Researcher: The target is an MGMT family protein from Bacillota, and the sequence may be just one domain of it. The family takes its name from a DNA repair enzyme, O6-methylguanine-DNA methyltransferase. The binder is a nanobody, and residues in both chains are counted straight along the sequence, not by an antibody scheme.

Target: MTSFQKIVYEATKRIPFGKVATYQDIATMIGMPKAVRAVGNALHNNPEMITIPCHRIVNSRGGLARNFGFNGLNGQKALLENEGIVVKDYRVNLSVYRALTL

Starting nanobody: EVQLVESGGGLVQPGGSLRLSCAASGRTSSALYMGWFRQAPGKGRELVASIGRSGTDTYYPDSVEGRFTISRDNAKRMVYLQMNSLRAEDTAVYYCAALLILPSGLPALYWGQGTQVTVSS

The predicted pose of the binder on its target:
């Protein structure tokens, strides 16, 4: 696991239960606001998927990840719905669910 | 307690078939998803198939779609991976996995010990 991956994963752990953040939010939180694509790559590369709530990260329009690492869009949807988040057409309403501070 | 035990691995020629089995015990009957991952030497683990609680919500990456089929028998607490048209690049240790939600609300993956699949002429 690279140092960049570790930083991204630690930031991801700070997203509260029942809330989401965007890939841009994570990039900003780690002090690298231009590294949005690299954040996405770190989350989708195959590290051990233990305790890191990657399912809480969505795109800038609230859209879920097609290649989410367990069952794609439906896997991410199921994990978010388990937290009480309403998912419609594989999208989350950011005005309702985006974490206020990270 | 979650326990997953794989079987069915072995040596097979290119183009051949194998069927992997995963016996699940403990809280795995309520898992959101069950799946198969593989790890080739020097590489990370990658998902090759997953199946939801209903048995009809399946997912395959492009590398195996059309060749691999996951199924589950909830009464027997078994998950199967039928692997057809095997290729040398399918050589890996195959792990059964279960995705659960912990009481904390965080997802967790539980793993079996793995079963070796070797595709070689």

Which part of the target does the nanobody sit on, and how solid is that knowledge?

Modeller: Everything here is computed, not measured: the structures are models, and effects on binding are judged in silico from how a model rates the interface. In those models, the site joins a helix to nearby loops. The helix offers N74, G75, A78, L79 and N82, and the loops offer F17, M49, I50, R66, N67, G69, F70, N71 and G72. It is mostly apolar, with F70 prominent and asparagines adding polar spots. In the starting design, the binder's Y33, F37, L47, S50, L99 and L109 all meet F70. S50 also hydrogen-bonds to N71, and I101 rests on L79 and N82.

Researcher: Start with Y33I + S50Y + L99S, which touches CDR1, CDR2 and CDR3 together. Is it likely to be harmful to binding?

Modeller: Yes, the prediction is strongly harmful, so the starting design remains the parent. Y33 lies on the target's F70, N71 and G75, S50 bonds to N71, and L99 sits against F70 and L79. The model finds no placement it trusts for the variant, so its new contacts are unknown. One plausible reason is that serine gives L99's apolar neighbors a small polar partner, but the three mutations can't be separated.

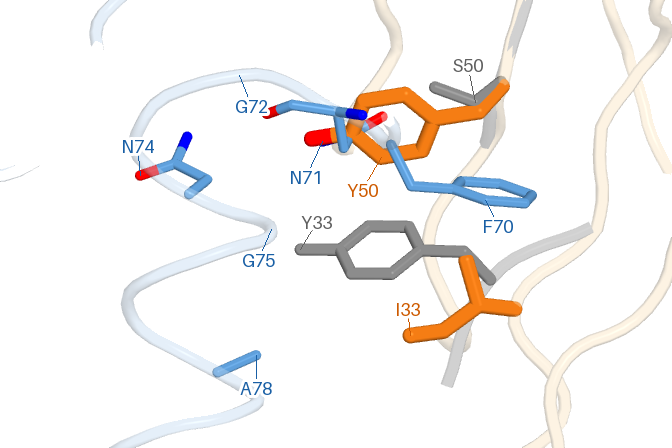
Y33I + S50Y + L99S laid onto the earlier design's pose, with old side chains gray, new ones orange and the target's F70, N71, G72, N74, G75 and A78 blue. In every panel, a dashed line is a polar contact in that particular model; the text goes by what most predictions agree on, which may be fewer bonds.

Researcher: Next is P103T, in CDR3. Suppose someone swaps it in. Is that an upgrade for binding?

Modeller: No, it is predicted to be more of a wash, and the parent is unchanged. Neither P103 nor T103 has a lasting contact with the target, which probably explains the small effect. Elsewhere, the binder's S50 now also rests against N71, with no visible benefit to the prediction.

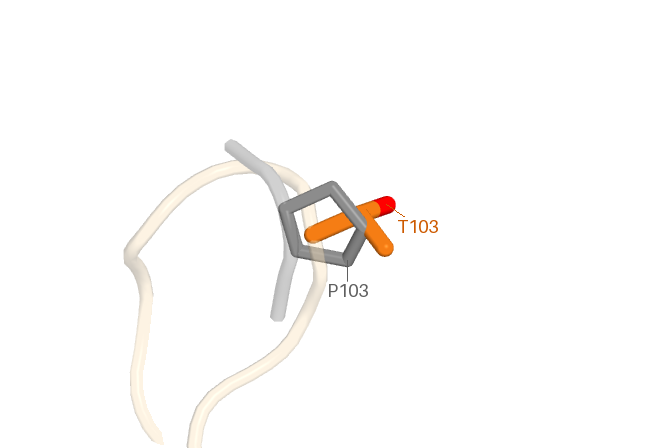
P103T in CDR3, with no target residue close enough to be drawn.

Researcher: Now I101L, also in CDR3. Does it count as an affinity-maturing change?

Modeller: No, it is predicted to erode affinity, so the parent stays. I101 sits against the target's L79 and N82, while the model can't place L101 reliably. Leucine is as apolar as isoleucine and much the same size, so the likely issue is the different branching of the side chain. That is an inference, since there are no new contacts to check.

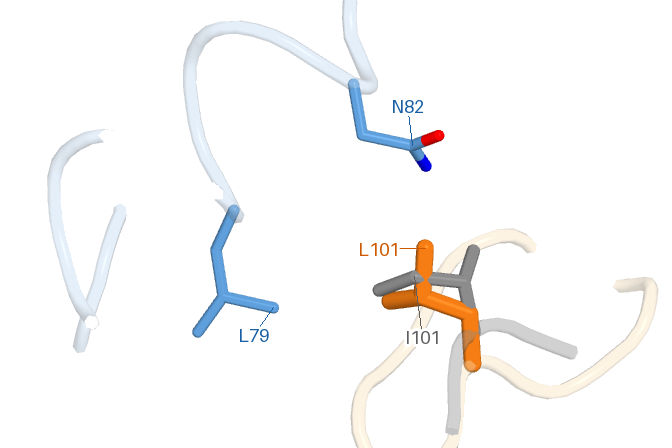
I101L beside the target's L79 and N82.

Researcher: This round pairs Y33F in CDR1 with L106P in CDR3. Is the pair likely to be harmful?

Modeller: No, it is likely beneficial by prediction, and it becomes the new parent. F33 keeps Y33's contacts with F70, N71 and G75 and adds N74 and A78. Losing the tyrosine hydroxyl may suit this largely apolar patch. L106 only brushes the target's P53 and R56, and P106 has no steady contact. Nearby, L47 reaches G69, S50 rests on N71, and P107 trades H55 for I50. The two mutations share the credit.

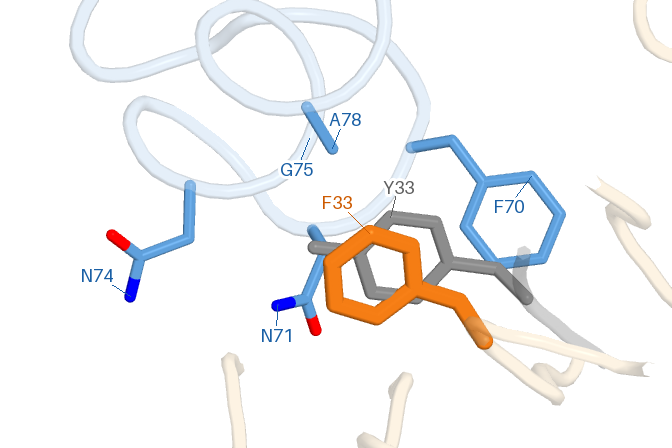
Y33F beside the target's F70, N71, N74, G75 and A78.

Researcher: On that parent, take G105I in CDR3. Would swapping it in be an upgrade for binding?

Modeller: Yes, a predicted upgrade, and it is carried forward. The contacts explain little of it. G105 has no steady partner, I105 merely grazes the target's N82, and L47 even loses G69. Isoleucine is less flexible than glycine, so it may steady the loop, but that is only a possibility.

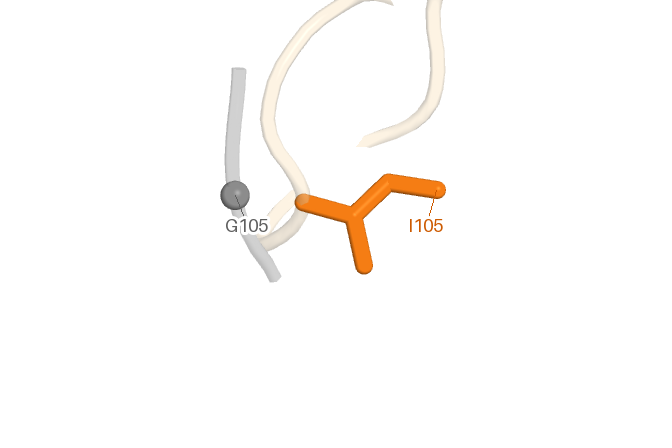
G105I in CDR3, with no target residue close enough to be drawn.

Researcher: The next round combines S50G + D57L in CDR2 with I101V in CDR3. Would that be considered affinity-maturing?

Modeller: No, the model expects a large loss of affinity, and the parent holds. In the parent, S50 lies against F70 and N71 and hydrogen-bonds to N71, including its backbone. D57 hydrogen-bonds to N71 and N74, and I101 meets A78, L79 and N82. The variant has no dependable pose. Neither a glycine nor a leucine side chain can replace those hydrogen bonds, which may matter here, though the share of each mutation is unknown.

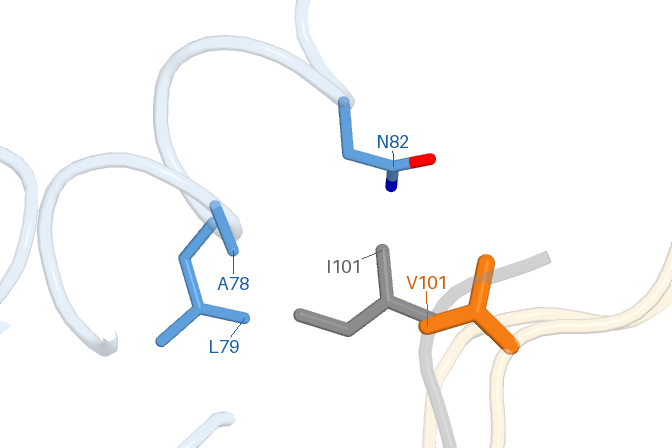
I101V laid onto the earlier design's pose, beside the target's A78, L79 and N82.

Researcher: What about A97I, at the start of CDR3? Is it likely to be harmful to binding?

Modeller: Yes, very harmful by prediction, so the parent stays. A97 is a small residue lying against the target's F70. Isoleucine is also apolar but much bulkier, so crowding is the likely trouble. The model gives no trustworthy pose that would show where the extra bulk goes.

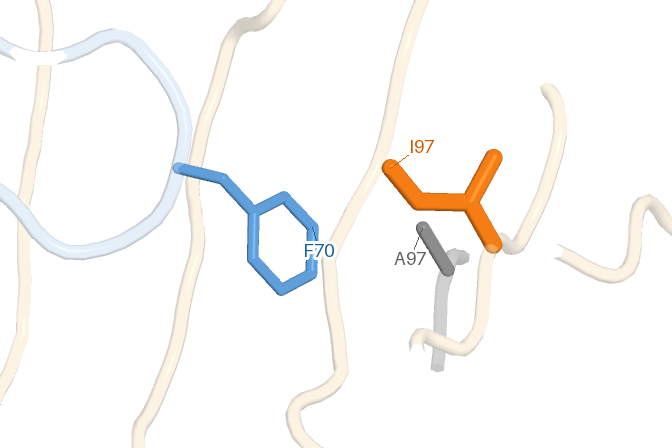
A97I beside the target's F70.

Researcher: Then Y59R in CDR2. Suppose someone swaps that in. Is it an upgrade?

Modeller: No, a predicted downgrade, and the parent is kept. R59 still covers the target's N71 and G72, and its side chain gains a hydrogen bond to the backbone of R66. Meanwhile F33 loses A78, L47 loses F70, and S50 loses its hydrogen bond to the backbone of N71. The new bond probably doesn't repay those losses.

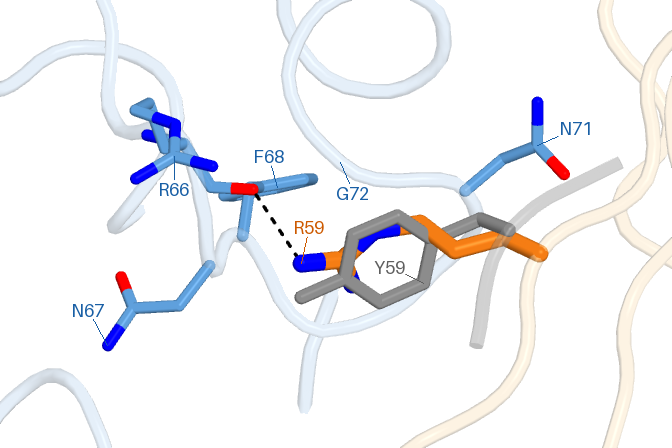
Y59R beside the target's R66, N67, F68, N71 and G72.

Researcher: Now R53S in CDR2 together with I105G in CDR3. Is this an affinity-maturing change?

Modeller: No, it is predicted to erode affinity, and the parent remains. R53 and S53 both lack a steady contact, and I105G gives up only a light touch on the target's N82. I105G also undoes the earlier G105I, which fits the drop, but R53S may contribute. The contacts alone don't settle it.

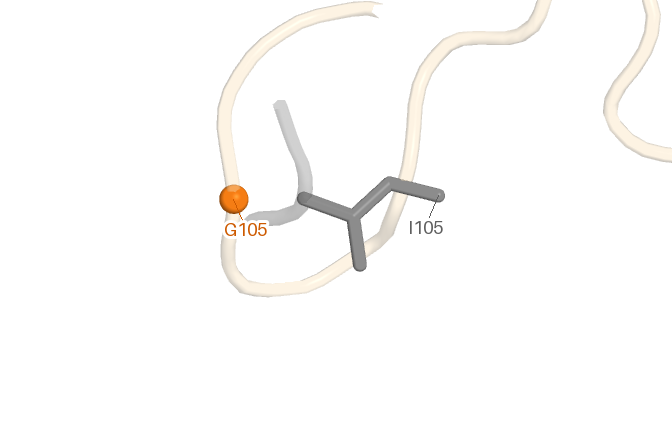
I105G in CDR3, with no target residue close enough to be drawn.

Researcher: Next, L99F + P107A, both in CDR3. Is the pair likely to be harmful?

Modeller: Yes, severely so in the prediction, and the parent doesn't change. L99 sits against the target's F70 and L79, and P107 against I50 and L79. The variant has no reliable pose. Phenylalanine is larger and more rigid than leucine and may not fit the same space, but this round can't say which mutation does the damage.

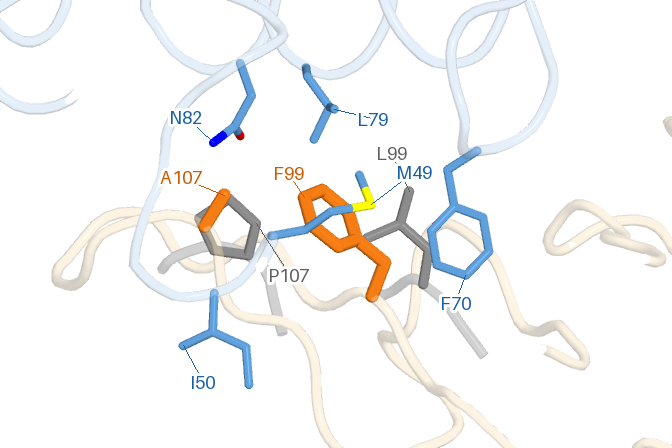
L99F + P107A beside the target's M49, I50, F70, L79 and N82.

Researcher: So take P107A by itself. Would it be an upgrade for binding?

Modeller: No, more of a wash by prediction, so the parent stays. A107 only skims the target's I50, L79 and N82, as expected of a smaller side chain. The backbone of I105 gains a hydrogen bond to N82, while L47 loses F70 and Y59 loses G72. These changes may offset one another. The result also shifts suspicion for the previous round toward L99F, or toward the pairing.

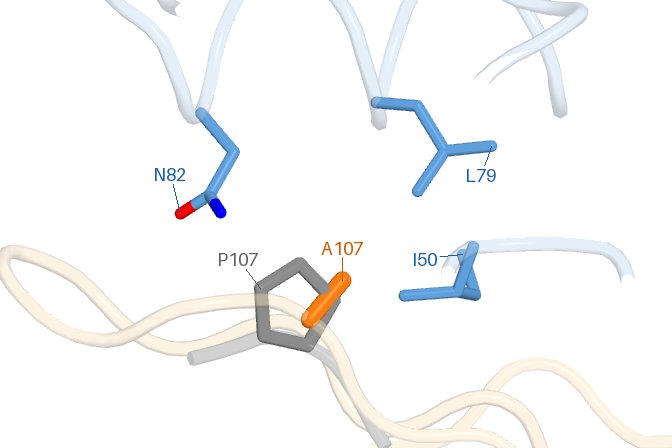
P107A beside the target's I50, L79 and N82.

Researcher: Back to CDR1 with L32E. Would it be considered affinity-maturing?

Modeller: Yes, it is predicted to mature affinity, and it joins the parent. The contacts don't explain why. L32 has just a faint touch on the target's A78, and E32 has no steady contact at all. At most, they suggest that little is lost by giving up leucine here.

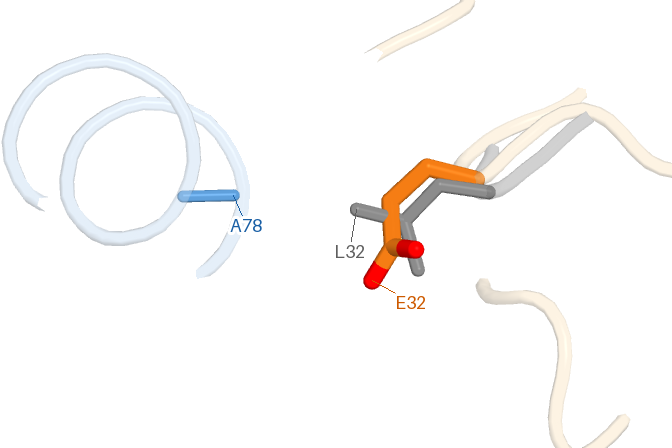
L32E beside the target's A78.

Researcher: F33 comes from an earlier round. Is F33G likely to be harmful to binding?

Modeller: Yes, extremely harmful by prediction, so the parent stands. F33 spans the target's F70, N71, N74, G75 and A78. Glycine has no side chain to cover any of them, which is the probable reason. The model has no trusted pose for the variant.

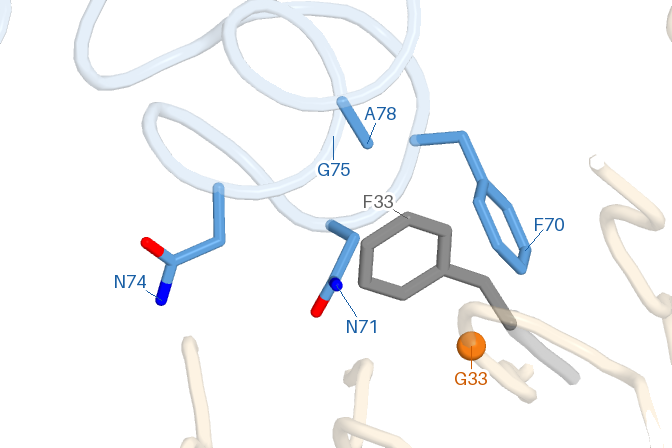
F33G beside the target's F70, N71, N74, G75 and A78.

Researcher: F33V keeps an apolar side chain there. Suppose someone swaps it in. Is it an upgrade?

Modeller: No, a steep downgrade in the prediction, and the parent is retained. Valine is apolar but small and not aromatic, so it probably can't cover the same five target residues. Again the pose is too uncertain to read contacts from. Apolar character alone doesn't seem to be enough at this position.

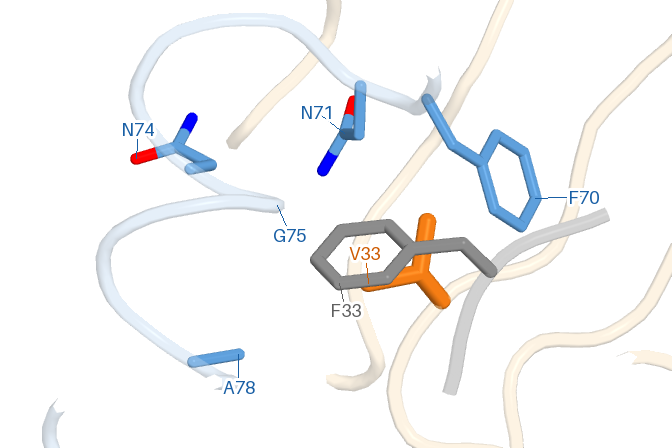
F33V beside the target's F70, N71, N74, G75 and A78.

Researcher: Now F33T + L99F, in CDR1 and CDR3. Is that affinity-maturing?

Modeller: No, a large loss of affinity is predicted, and the parent is unchanged. Threonine is small and polar where F33 is broad and aromatic, which may well hurt. L99, which now meets I50 as well as F70 and L79, is replaced in the same round, so the blame can't be divided. No pose is dependable.

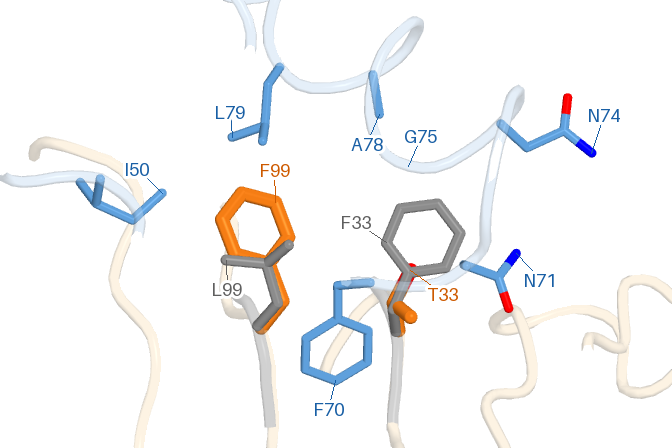
F33T + L99F laid onto the earlier design's pose, beside the target's I50, F70, N71, N74, G75, A78 and L79.

Researcher: Next is Y59L in CDR2 with L99F + I101V in CDR3. Is this likely to be harmful?

Modeller: Yes, highly harmful by prediction, and the parent carries on. Y59 rests on the target's N71 and G72, L99 on I50, F70 and L79, and I101 on A78, L79 and N82. All three contact points change at once, and the model can't place the result with confidence. Leucine lacks tyrosine's aromatic ring and hydroxyl, which may cost something beside N71, but nothing here isolates it.

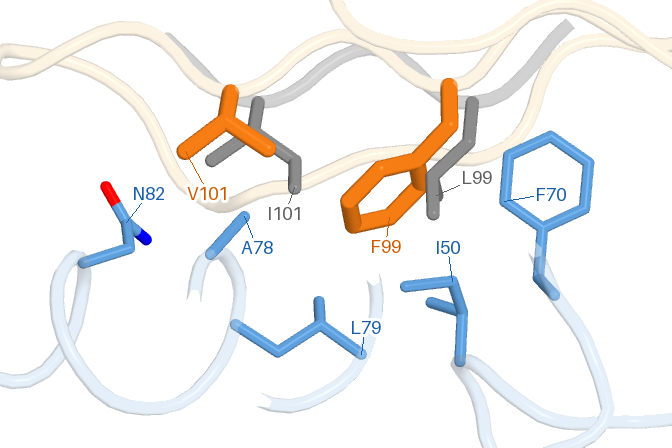
L99F + I101V beside the target's I50, F70, A78, L79 and N82.

Researcher: A single mutation in CDR2, T58V. Would it be an upgrade for binding?

Modeller: No, it is predicted to be a wash, so the parent stays. T58 and V58 are similar in size, and each has only a glancing contact with the target's N71. With so little at stake, swapping a hydroxyl for a methyl probably has little to act on.

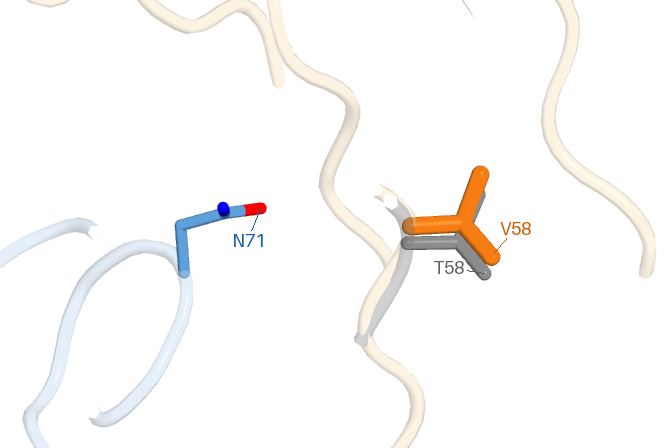
T58V beside the target's N71.

Researcher: Then I101F in CDR3. Would that be considered affinity-maturing?

Modeller: No, it is predicted to erode affinity, and the parent is kept. F101 meets the same target residues as I101, namely A78, L79 and N82, so the contact list doesn't explain the loss. The larger aromatic ring may fit less comfortably among them.

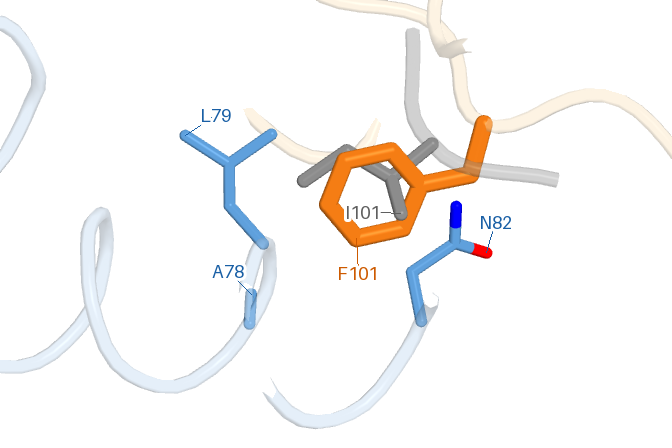
I101F beside the target's A78, L79 and N82.

Researcher: This round joins three CDR3 mutations, I101L + P103T + P107A. Is the set likely to be harmful?

Modeller: No, likely beneficial by prediction, and it becomes the parent. L101 keeps A78 and N82 but gives up L79, and A107 only skims I50, L79 and N82. The clearest gain is at the target's N82, where the backbones of L102, T103, S104 and I105 all form hydrogen bonds. Those bonds may outweigh the lost apolar contact. On earlier parents, I101L alone looks worse and the other two look neutral, so the credit belongs to the set in this background.

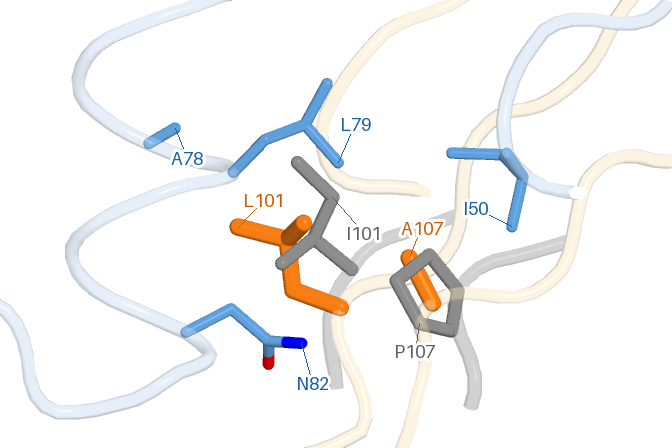
I101L + P107A beside the target's I50, A78, L79 and N82.

Researcher: Which design stands as the overall best, and what does it carry?

Modeller: This last parent does. Relative to the start it has L32E, Y33F, I101L, P103T, G105I, L106P and P107A, and it is predicted to be far better, with a confidently modelled interface. Whether it really binds is unknown.

Final design: EVQLVESGGGLVQPGGSLRLSCAASGRTSSAEFMGWFRQAPGKGRELVASIGRSGTDTYYPDSVEGRFTISRDNAKRMVYLQMNSLRAEDTAVYYCAALLLLTSIPAALYWGQGTQVTVSS

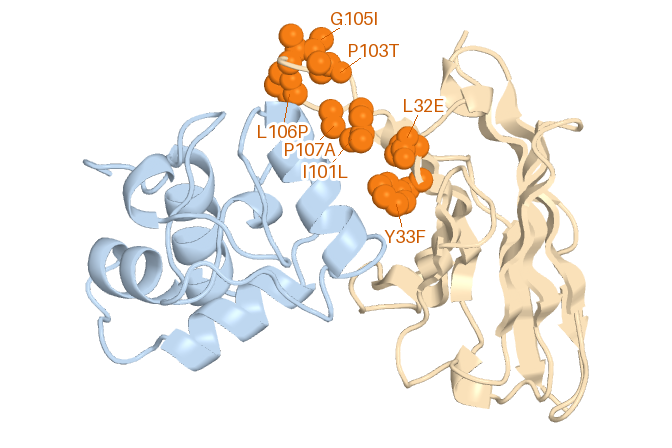
The whole final complex, with the target pale blue, the binder pale orange, and the side chains that differ from the start shown as orange spheres.

Researcher: What does this target want from a binder, then?

Modeller: The predictions favor a broad apolar surface around the target's F70, bordered by hydrogen bonds to its asparagines. Position 33 wants a large aromatic. Phenylalanine does well, glycine and valine fail badly alone, and isoleucine and threonine appear only in failing combinations. Position 97 favors a small residue, since isoleucine there is predicted to be very costly.

Leucine is the safe choice at 99. Phenylalanine fails in every combination tried, though never tested alone. At 101 a mid-sized aliphatic suits A78 and N82, but isoleucine or leucine may be preferred depending on the rest of CDR3, and phenylalanine is worse.

In CDR2, keeping S50 and D57 preserves the hydrogen bonds to N71 and N74, although their replacements are tried only in groups. Y59 is favored over arginine. For N82, the predictions favor a CDR3 loop whose backbone can reach it.

Positions 58, 103 and 107 tolerate the single swaps tried. E32 and I105 help for reasons the contacts don't show, and P106 is never separated from Y33F. What to avoid is bulk at 97, loss of the aromatic at 33, and trading away contacts around F70 for one new hydrogen bond.